Nanobody variants against a phosphoribosyl-AMP cyclohydrolase

The target was phosphoribosyl-AMP cyclohydrolase from a Calditrichota bacterium.

Target sequence: MSFLRKKKHGSNGHGARQGSGEFVLDDEHQVVLNSRGLVPVVLQDIISDEVLHLGYMDRWALNSTLEEKTVYYYRRSSGRLEKFGEKKGLEYEVKSIKLDRSRRSILMKVLSRDESTVIESSFIHEIEVLTER

Starting nanobody, numbered sequentially: QVQLVESGGGLVQSGDSLRLSCTASGRSISKLMVGWYRQAPGKRRELVADITRSGITSYADSVKGRFTISRDNTKDTVYLQMNSLKPEDTAVYYCNAFEISKLEPYWGKGTQVTVSS

Predicted complex (target, then binder):
Amino acid sequence: MSFLRKKKHGSNGHGARQGSGEFVLDDEHQVVLNSRGLVPVVLQDIISDEVLHLGYMDRWALNSTLEEKTVYYYRRSSGRLEKFGEKKGLEYEVKSIKLDRSRRSILMKVLSRDESTVIESSFIHEIEVLTER
Amino acid sequence: QVQLVESGGGLVQSGDSLRLSCTASGRSISKLMVGWYRQAPGKRRELVADITRSGITSYADSVKGRFTISRDNTKDTVYLQMNSLKPEDTAVYYCNAFEISKLEPYWGKGTQVTVSS
């Protein structure tokens, strides 16, 4: 059973709540962090358009990513910042950044600095969807 | 070892101004992202403002237009100018610093700001 709940948007667009807030990306753009101070980020390979990962950034991961143009993530399981792909010896250069309409999620197009053929999506468990006839 | 020392807190009246200072030792502040957080009794610690190494600033909605964060790298100090203070601004204010090469935030011990009506 799925239930679509229509939520009245009564806020005036402030965005900051209990450990949340805005992080300014540049003079014209900001992102809204959730109540834990995080924003979800989708990484997409700029060459293949493959979605590589969905992760989270706090304000320190955002700062690190923007200053070095290299993807850093907040790893929820360890509570620490990590460079994305570091365990596999990979670095991902940020080539473009887009926000969703509400500025609560980020799409980053990235380019691996290693041109090896070992570029993997973290979306590896395929579930068969019954397509119509 | 980075140490952060906050100063400038105190008791003031509604409508007054205060300037908080956060001075770093053990590391040049030019290499740090610095932020001010606050925590009122019974509430979660919340971001007030931060400033990146390049000078990009972010503010909580509740303080926009009233508070200004700035940095003076020659004094290894970050300031929070707080204007038009309200009783709801009463909290302990903490300085936070972050350096990319360490991947580790540092916290000061905090300074109390109390705004009476």
């Amino acid at each position: 059973m799925s239930f679509l709940r229509k939520k009245k948007h009564g806020s005036n667009g402030h965005g900051a709540r209990q450990g949340s807030g805005e992080f300014v990306l540049d003079d014209e753009h900001q992102v809204v962090l959730n109540s834990r101070g995080l924003v979800p980020v989708v990484l997409q390979d700029i060459i293949s358009d493959e979605v590589l990962h969905l992760g989270y950034m706090d304000r320190w991961a955002l700062n690190s990513t923007l200053e070095e143009k290299t993807v850093y993530y907040y790893r929820r399981s360890s509570g620490r910042l990590e460079k994305f792909g570091e365990k596999k010896g990979l670095e991902y250069e940020v080539k473009s950044i887009k926000l969703d309409r509400s500025r609560r999620s980020i799409l980053m197009k990235v380019l691996s600095r290693d041109e090896s053929t070992v570029i993997e999506s973290s979306f590896i468990h395929e579930i068969e969807v019954l397509t119509e006839r | 070892q980075v140490q952060l020392v906050e100063s400038g807190g105190g008791l003031v009246q509604s409508g007054d101004s205060l300037r908080l200072s956060c001075t770093a030792s053990g590391r040049s502040i030019s290499k740090l992202m610095v932020g001010w957080y606050r925590q009122a009794p019974g509430k979660r610690r919340e971001l007030v403002a931060d400033i990146t190494r390049s000078g990009i600033t972010s503010y909580a909605d509740s303080v926009k237009g009233r508070f200004t964060i700035s940095r003076d790298n020659t004094k290894d100090t970050v300031y929070l100018q707080m204007n038009s203070l309200k009783p709801e601004d009463t909290a302990v204010y903490y300085c936070n610093a972050f350096e990319i090469s360490k991947l580790e935030p540092y916290w000061g011990k905090g300074t109390q700001v109390t705004v009476s009506s």

All structures described here, and every gain, loss or lack of change in binding, were computed rather than measured.

The first variant was p.Met33Phe/p.Ile56Tyr/p.Ile100His. Met33 in CDR1 had touched target Phe23 and Asn63, Ile56 in CDR2 target Val24, and Ile100 in CDR3 target Ser64, Glu67 and Glu68. Computed binding went up, and this became the parent. In a shifted pose, Phe33 also reached target Arg59 and Trp60, while Tyr56 and His100 hydrogen-bonded to target Asp27 and Glu68, respectively. Broader packing and new polar partners may both have contributed.

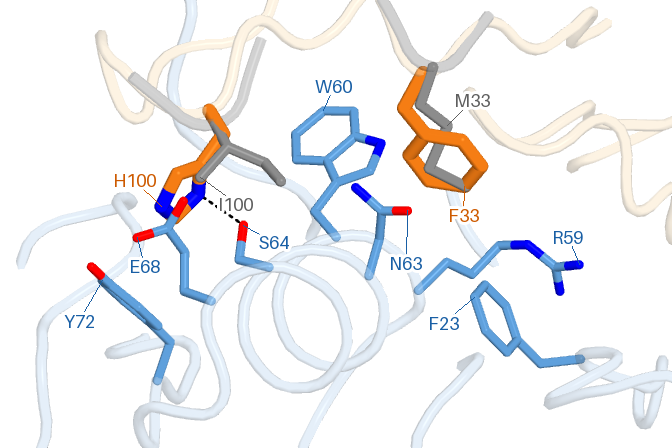
The p.Ile100His and p.Met33Phe mutations, with superposed old side chains gray, new ones orange and target residues, including Phe23, Trp60 and Glu68, blue. Throughout, dashed lines are the polar contacts of just the one model drawn; the description keeps to bonds found in a majority of the models.

In p.Asp50Asn/p.Phe98Arg, CDR2 gave up an aspartate salt-bridged to target Arg59, and CDR3 a ring lying against target Trp60 and Leu81. The pair was predicted to impair binding severely and was dropped. No reliable pose emerged, but losing the charge pair or placing arginine against hydrophobic residues could explain the result.

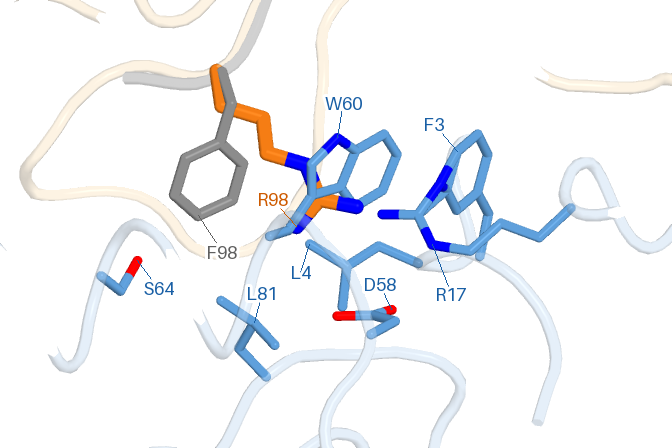
The p.Phe98Arg mutation overlaid on the parent's pose, near target Trp60 and Leu81.

Next, p.Phe33Tyr/p.Leu103Trp altered the ring nestled among target Phe23, Arg59, Trp60 and Asn63, and a CDR3 leucine touching target Tyr72. Computed binding went down sharply, so the parent stayed. The complex could not be modelled with confidence; the added hydroxyl or the bulky indole may have lacked room.

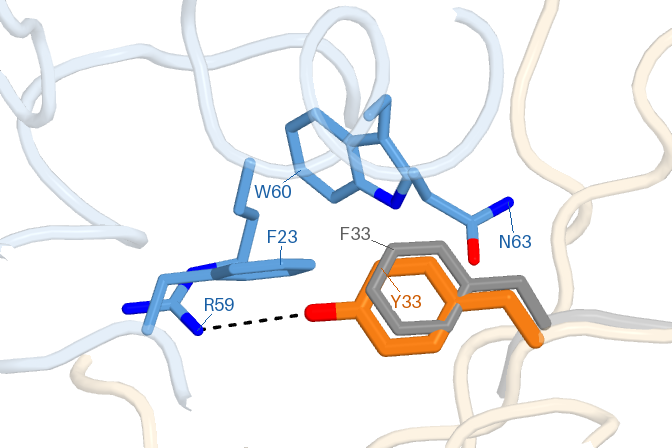
The p.Phe33Tyr mutation among target Phe23, Arg59, Trp60 and Asn63.

The p.Ser58Ala/p.His100Pro variant replaced a CDR2 serine hydrogen-bonded to the backbone of target Val24, and the histidine bonded to target Glu68. It was computed to be highly unfavorable and was set aside. Its placement was uncertain, although neither new side chain could have donated those hydrogen bonds.

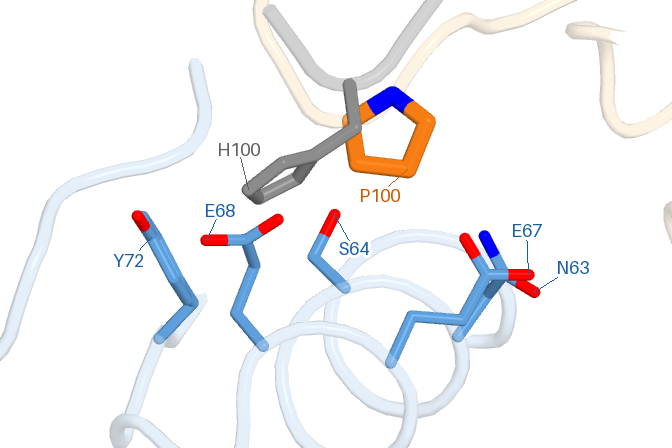
The p.His100Pro mutation overlaid on the parent's pose, beside target Ser64 and Glu68.

With p.Asp50Asn/p.Ser58Asn/p.Tyr106Phe, the partners of target Arg59 and Val24 changed along with a CDR3 tyrosine that had no steady contact. The variant was predicted to bind far more weakly and was not kept. It gave no dependable pose. A second loss involving Asn50 suggested, without isolating it, that the binder's negative charge there mattered.

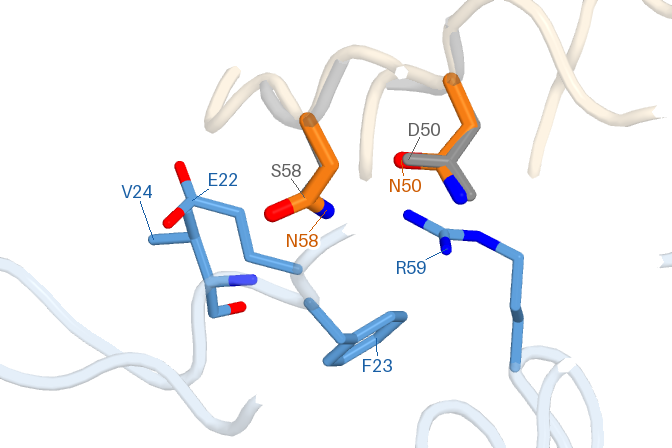
The p.Ser58Asn and p.Asp50Asn mutations overlaid on the parent's pose, near target Val24 and Arg59.

The p.Phe33Gln/p.Asn96Glu variant changed two neighbors of target Trp60: Phe33 had packed against it, and Asn96 in CDR3 had also hydrogen-bonded to it. This was expected to hurt greatly, and the parent was retained. The new contacts were unresolved, but a flexible amide and a carboxylate plausibly suited this aromatic patch poorly.

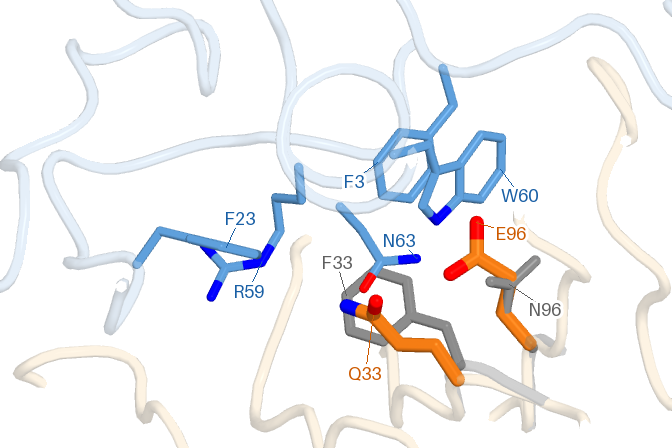
The p.Phe33Gln and p.Asn96Glu mutations overlaid on the parent's pose, around target Phe23 and Trp60.

Both residues replaced in p.Phe33Trp/p.Asp50Gln had engaged target Arg59, the first through packing and the second through charge. Computed binding fell steeply, and the variant was discarded. With no trustworthy structure, crowding by tryptophan and loss of the salt bridge both remained possible causes.

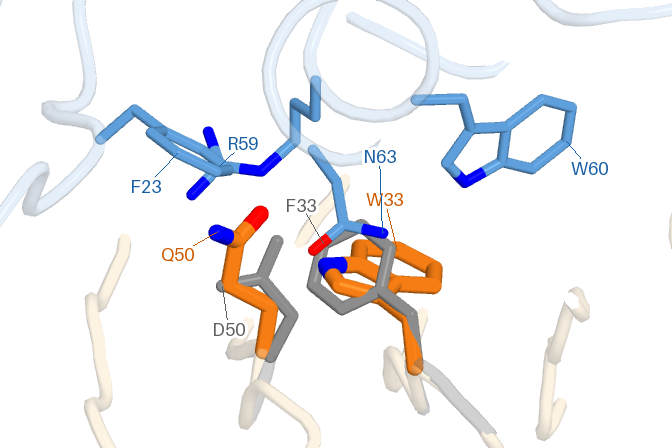
The p.Phe33Trp and p.Asp50Gln mutations overlaid on the parent's pose, by target Phe23 and Arg59.

In p.Tyr56Ile/p.His100Pro, the tyrosine lying along target Val24, Asp26 and Asp27 reverted, and proline replaced the histidine touching target Ser64 and Glu68. Much weaker binding was predicted, leaving the parent in place. No pose was convincing. Removing the hydrogen bonds to target Asp27 and Glu68 together may have loosened both loops' hold.

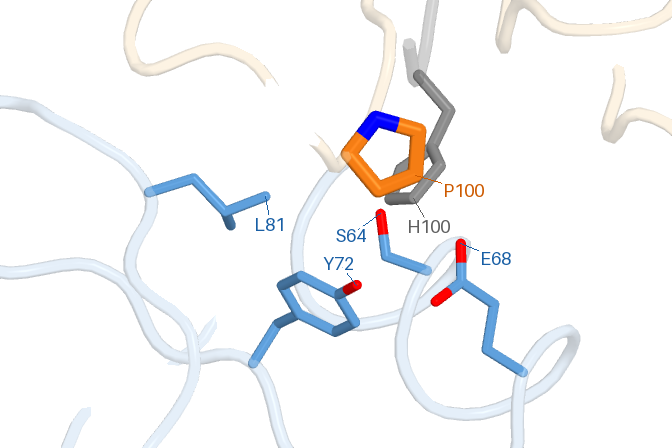
The p.His100Pro mutation with target Ser64, Glu68, Tyr72 and Leu81.

The p.Ser54Arg/p.Phe98His variant changed a CDR2 serine without a stable contact and the ring against target Trp60 and Leu81. It was predicted to bind far more tightly and became the parent. The pose shifted: Arg54 formed a salt bridge with target Glu67, and His98 stayed against target Trp60 while hydrogen-bonding to Asn63. The binder's backbone at His100 and Ser101 also gained bonds to target Ser64 and Glu68, respectively. A better polar match to this helix probably helped, though neither mutation was tested alone.

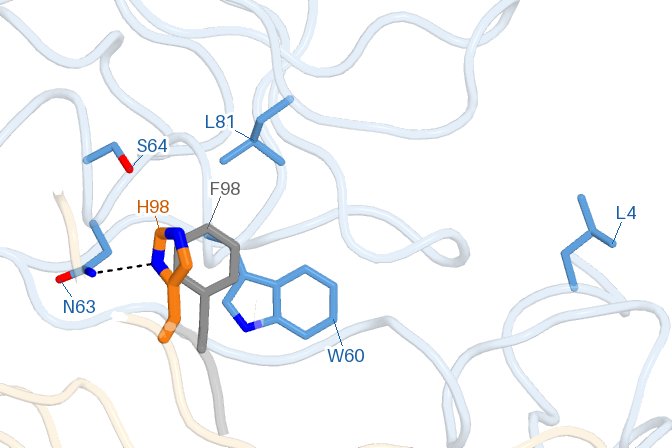
The p.Phe98His mutation beside target Trp60, Asn63 and Leu81.

Then p.His100Trp/p.Ser101Gln replaced adjacent CDR3 residues that both hydrogen-bonded to target Glu68, the serine through its backbone. The combination was computed to be strongly unfavorable and went no further. Its contacts could not be assigned, but larger side chains may have pushed the loop off the helix.

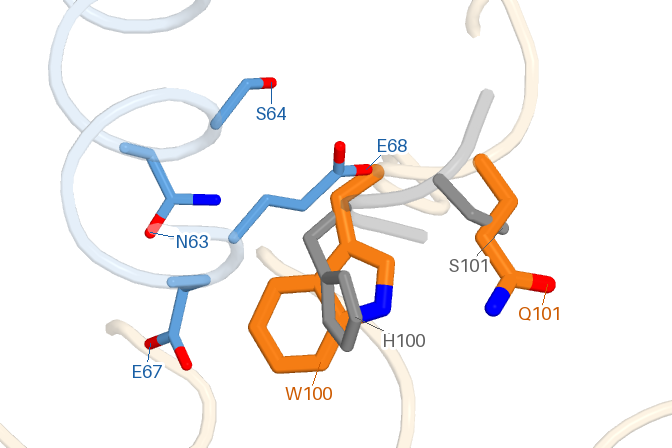
The p.His100Trp and p.Ser101Gln mutations near target Asn63, Ser64, Glu67 and Glu68.

In p.His100Pro/p.Glu104Thr, the histidine had contacted target Asn63, Ser64, Glu67 and Glu68, while the CDR3 glutamate had only grazed target Arg80. Computed binding was essentially unchanged, and the parent stayed. Pro100 kept the backbone bond to target Ser64 and packed against Ser64 and Glu67, although the shifted pose lost His98's bond to target Asn63. Proline was thus tolerated here, perhaps because Arg54 now helped hold the helix, or because the accompanying mutation was milder than before.

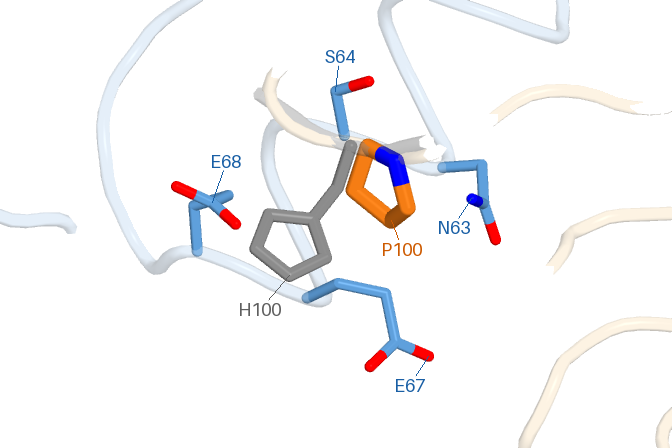
The p.His100Pro mutation facing target Asn63, Ser64, Glu67 and Glu68.

The p.His98Thr/p.Leu103Tyr variant exchanged the histidine against target Trp60 and Asn63 and the leucine against target Tyr72 and Leu81. It was predicted to impair binding and was dropped. Tyr103 gained hydrogen bonds to target Glu86 and the Leu81 backbone, but Thr98 scarcely reached target Trp60, and binder Pro105 lost its packing there as the pose moved. Uncovering that tryptophan apparently outweighed the new bonds.

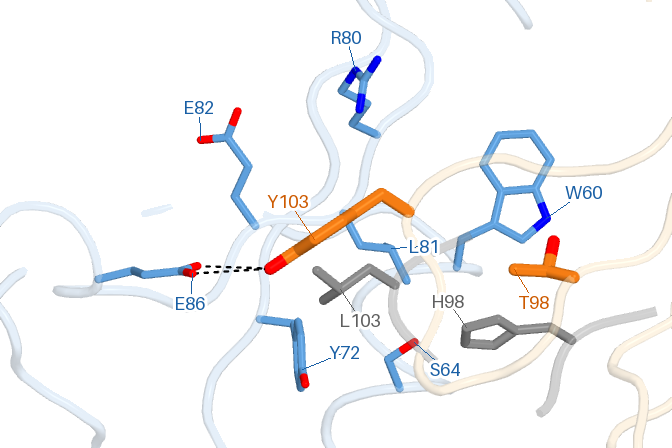
The p.Leu103Tyr and p.His98Thr mutations with target Trp60, Tyr72, Leu81 and Glu86.

With p.Phe33Ile/p.Glu99Trp, the ring against target Phe23, Arg59, Trp60 and Asn63 changed along with a CDR3 glutamate lacking steady contact. This was expected to hurt greatly and was discarded. The binder could not be placed reliably; isoleucine's branching or tryptophan's bulk may have fitted poorly.

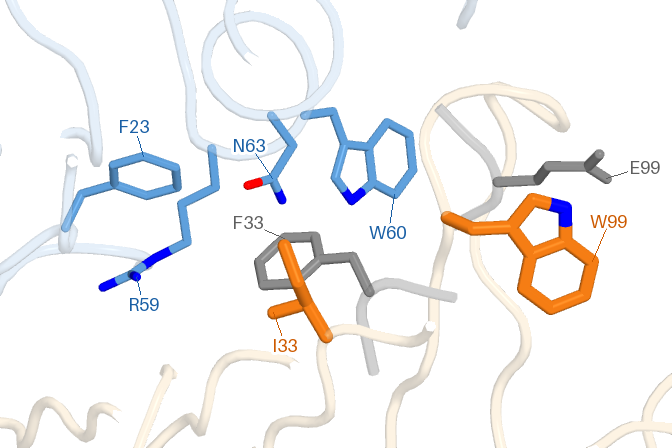
The p.Phe33Ile and p.Glu99Trp mutations with target Phe23, Arg59, Trp60 and Asn63.

In p.Phe33Leu/p.Asn96Gly/p.Lys102Met, the first two residues had packed against target Trp60, and the CDR3 lysine had brushed target Ser64. Computed binding went down, so none was adopted. Leu33 kept the same partners as phenylalanine and Met102 remained peripheral, whereas Gly96 lost the hydrogen bond and most contact with target Trp60. That loss was a plausible cause, though not an isolated one.

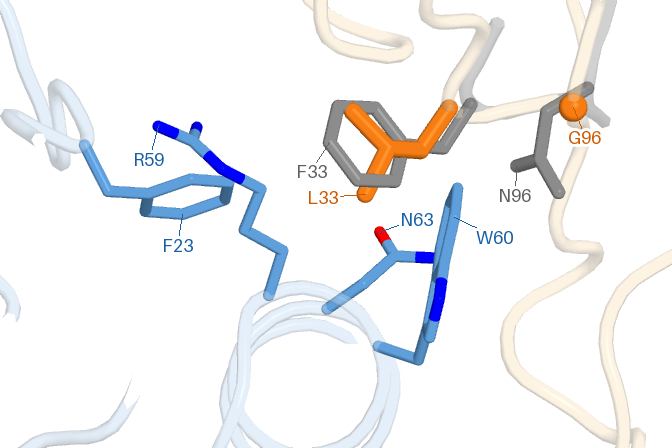
The p.Phe33Leu and p.Asn96Gly mutations with target Phe23, Arg59, Trp60 and Asn63.

The p.Thr57Ile/p.Lys102Ser variant changed marginal contacts, Thr57 in CDR2 with target Val24 and Lys102 with target Ser64. It was predicted to improve binding and became the parent. Both new residues stayed at the fringe, and the shifted pose lost Tyr56's hydrogen bond to target Asp27, so the contacts did not explain the gain.

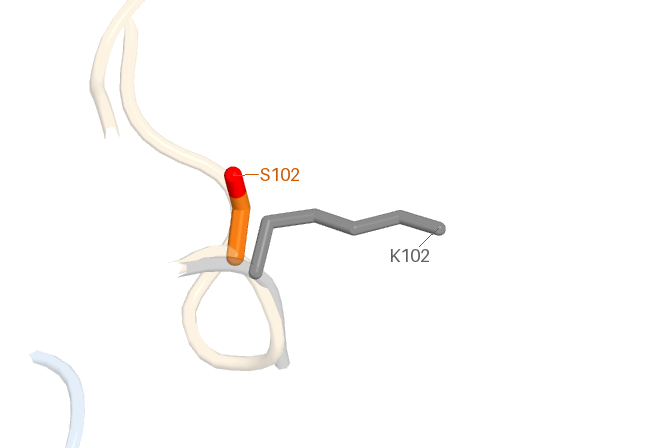
The p.Lys102Ser mutation, with no target residue near enough to draw.

Next, p.Ser58Asp/p.Ser102Ala replaced one serine bonded to the backbone of target Glu22 and Val24, and another skimming target Ser64 and Leu81. It was predicted to bind more weakly and was not kept. Asp58 retained the Val24 bond and paired with target Arg59, but sat close to target Glu22, where charge repulsion probably outweighed the gain.

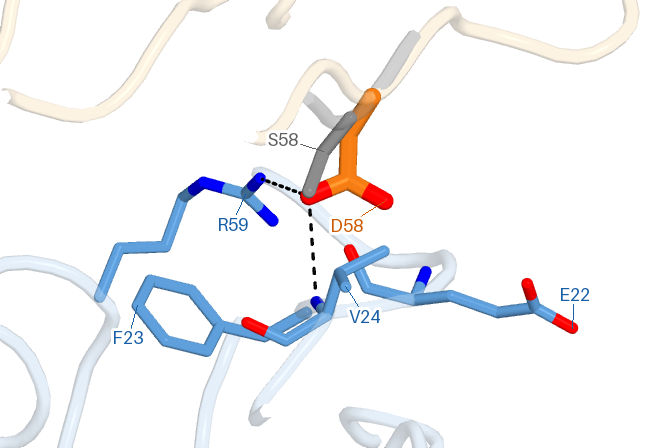
The p.Ser58Asp mutation near target Glu22, Phe23, Val24 and Arg59.

The best design carried p.Met33Phe/p.Ser54Arg/p.Ile56Tyr/p.Thr57Ile/p.Phe98His/p.Ile100His/p.Lys102Ser and was predicted to bind far more tightly than the start.

Final sequence: QVQLVESGGGLVQSGDSLRLSCTASGRSISKLFVGWYRQAPGKRRELVADITRRGYISYADSVKGRFTISRDNTKDTVYLQMNSLKPEDTAVYYCNAHEHSSLEPYWGKGTQVTVSS

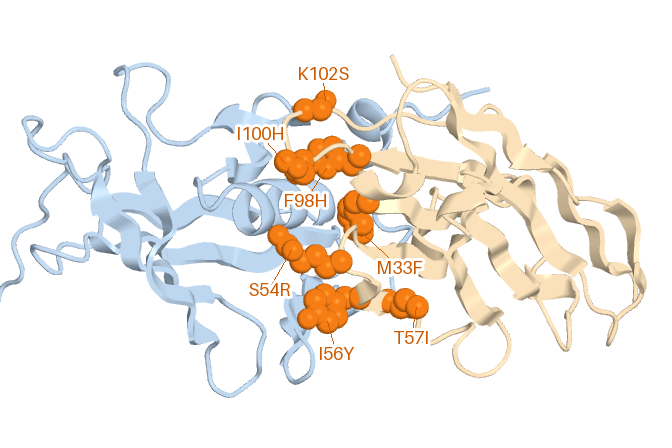
The final complex, with the target pale blue, the binder pale orange and mutated side chains as orange spheres.

The predictions favored a binder that enclosed target Trp60 with Phe33, Tyr37, Asn96, His98, Pro105 and Trp107, with a plain aromatic ring at 33 and hydrogen-bonding side chains at 96 and 98. Around this center they favored complementary charges: binder Asp50 for target Arg59, Arg53 and Arg54 for target Glu67, and Lys64 for target Glu22. A small hydroxyl at binder position 58 and tyrosine at 56 suited the target's Glu22 to Asp27 stretch, while His100 and the adjoining backbone held target Ser64 and Glu68. They disfavored variants that neutralized binder Asp50, replaced Phe33, or put glycine at 96, threonine at 98, an acid at 58 or tryptophan at 100, although each of these changes came with other mutations.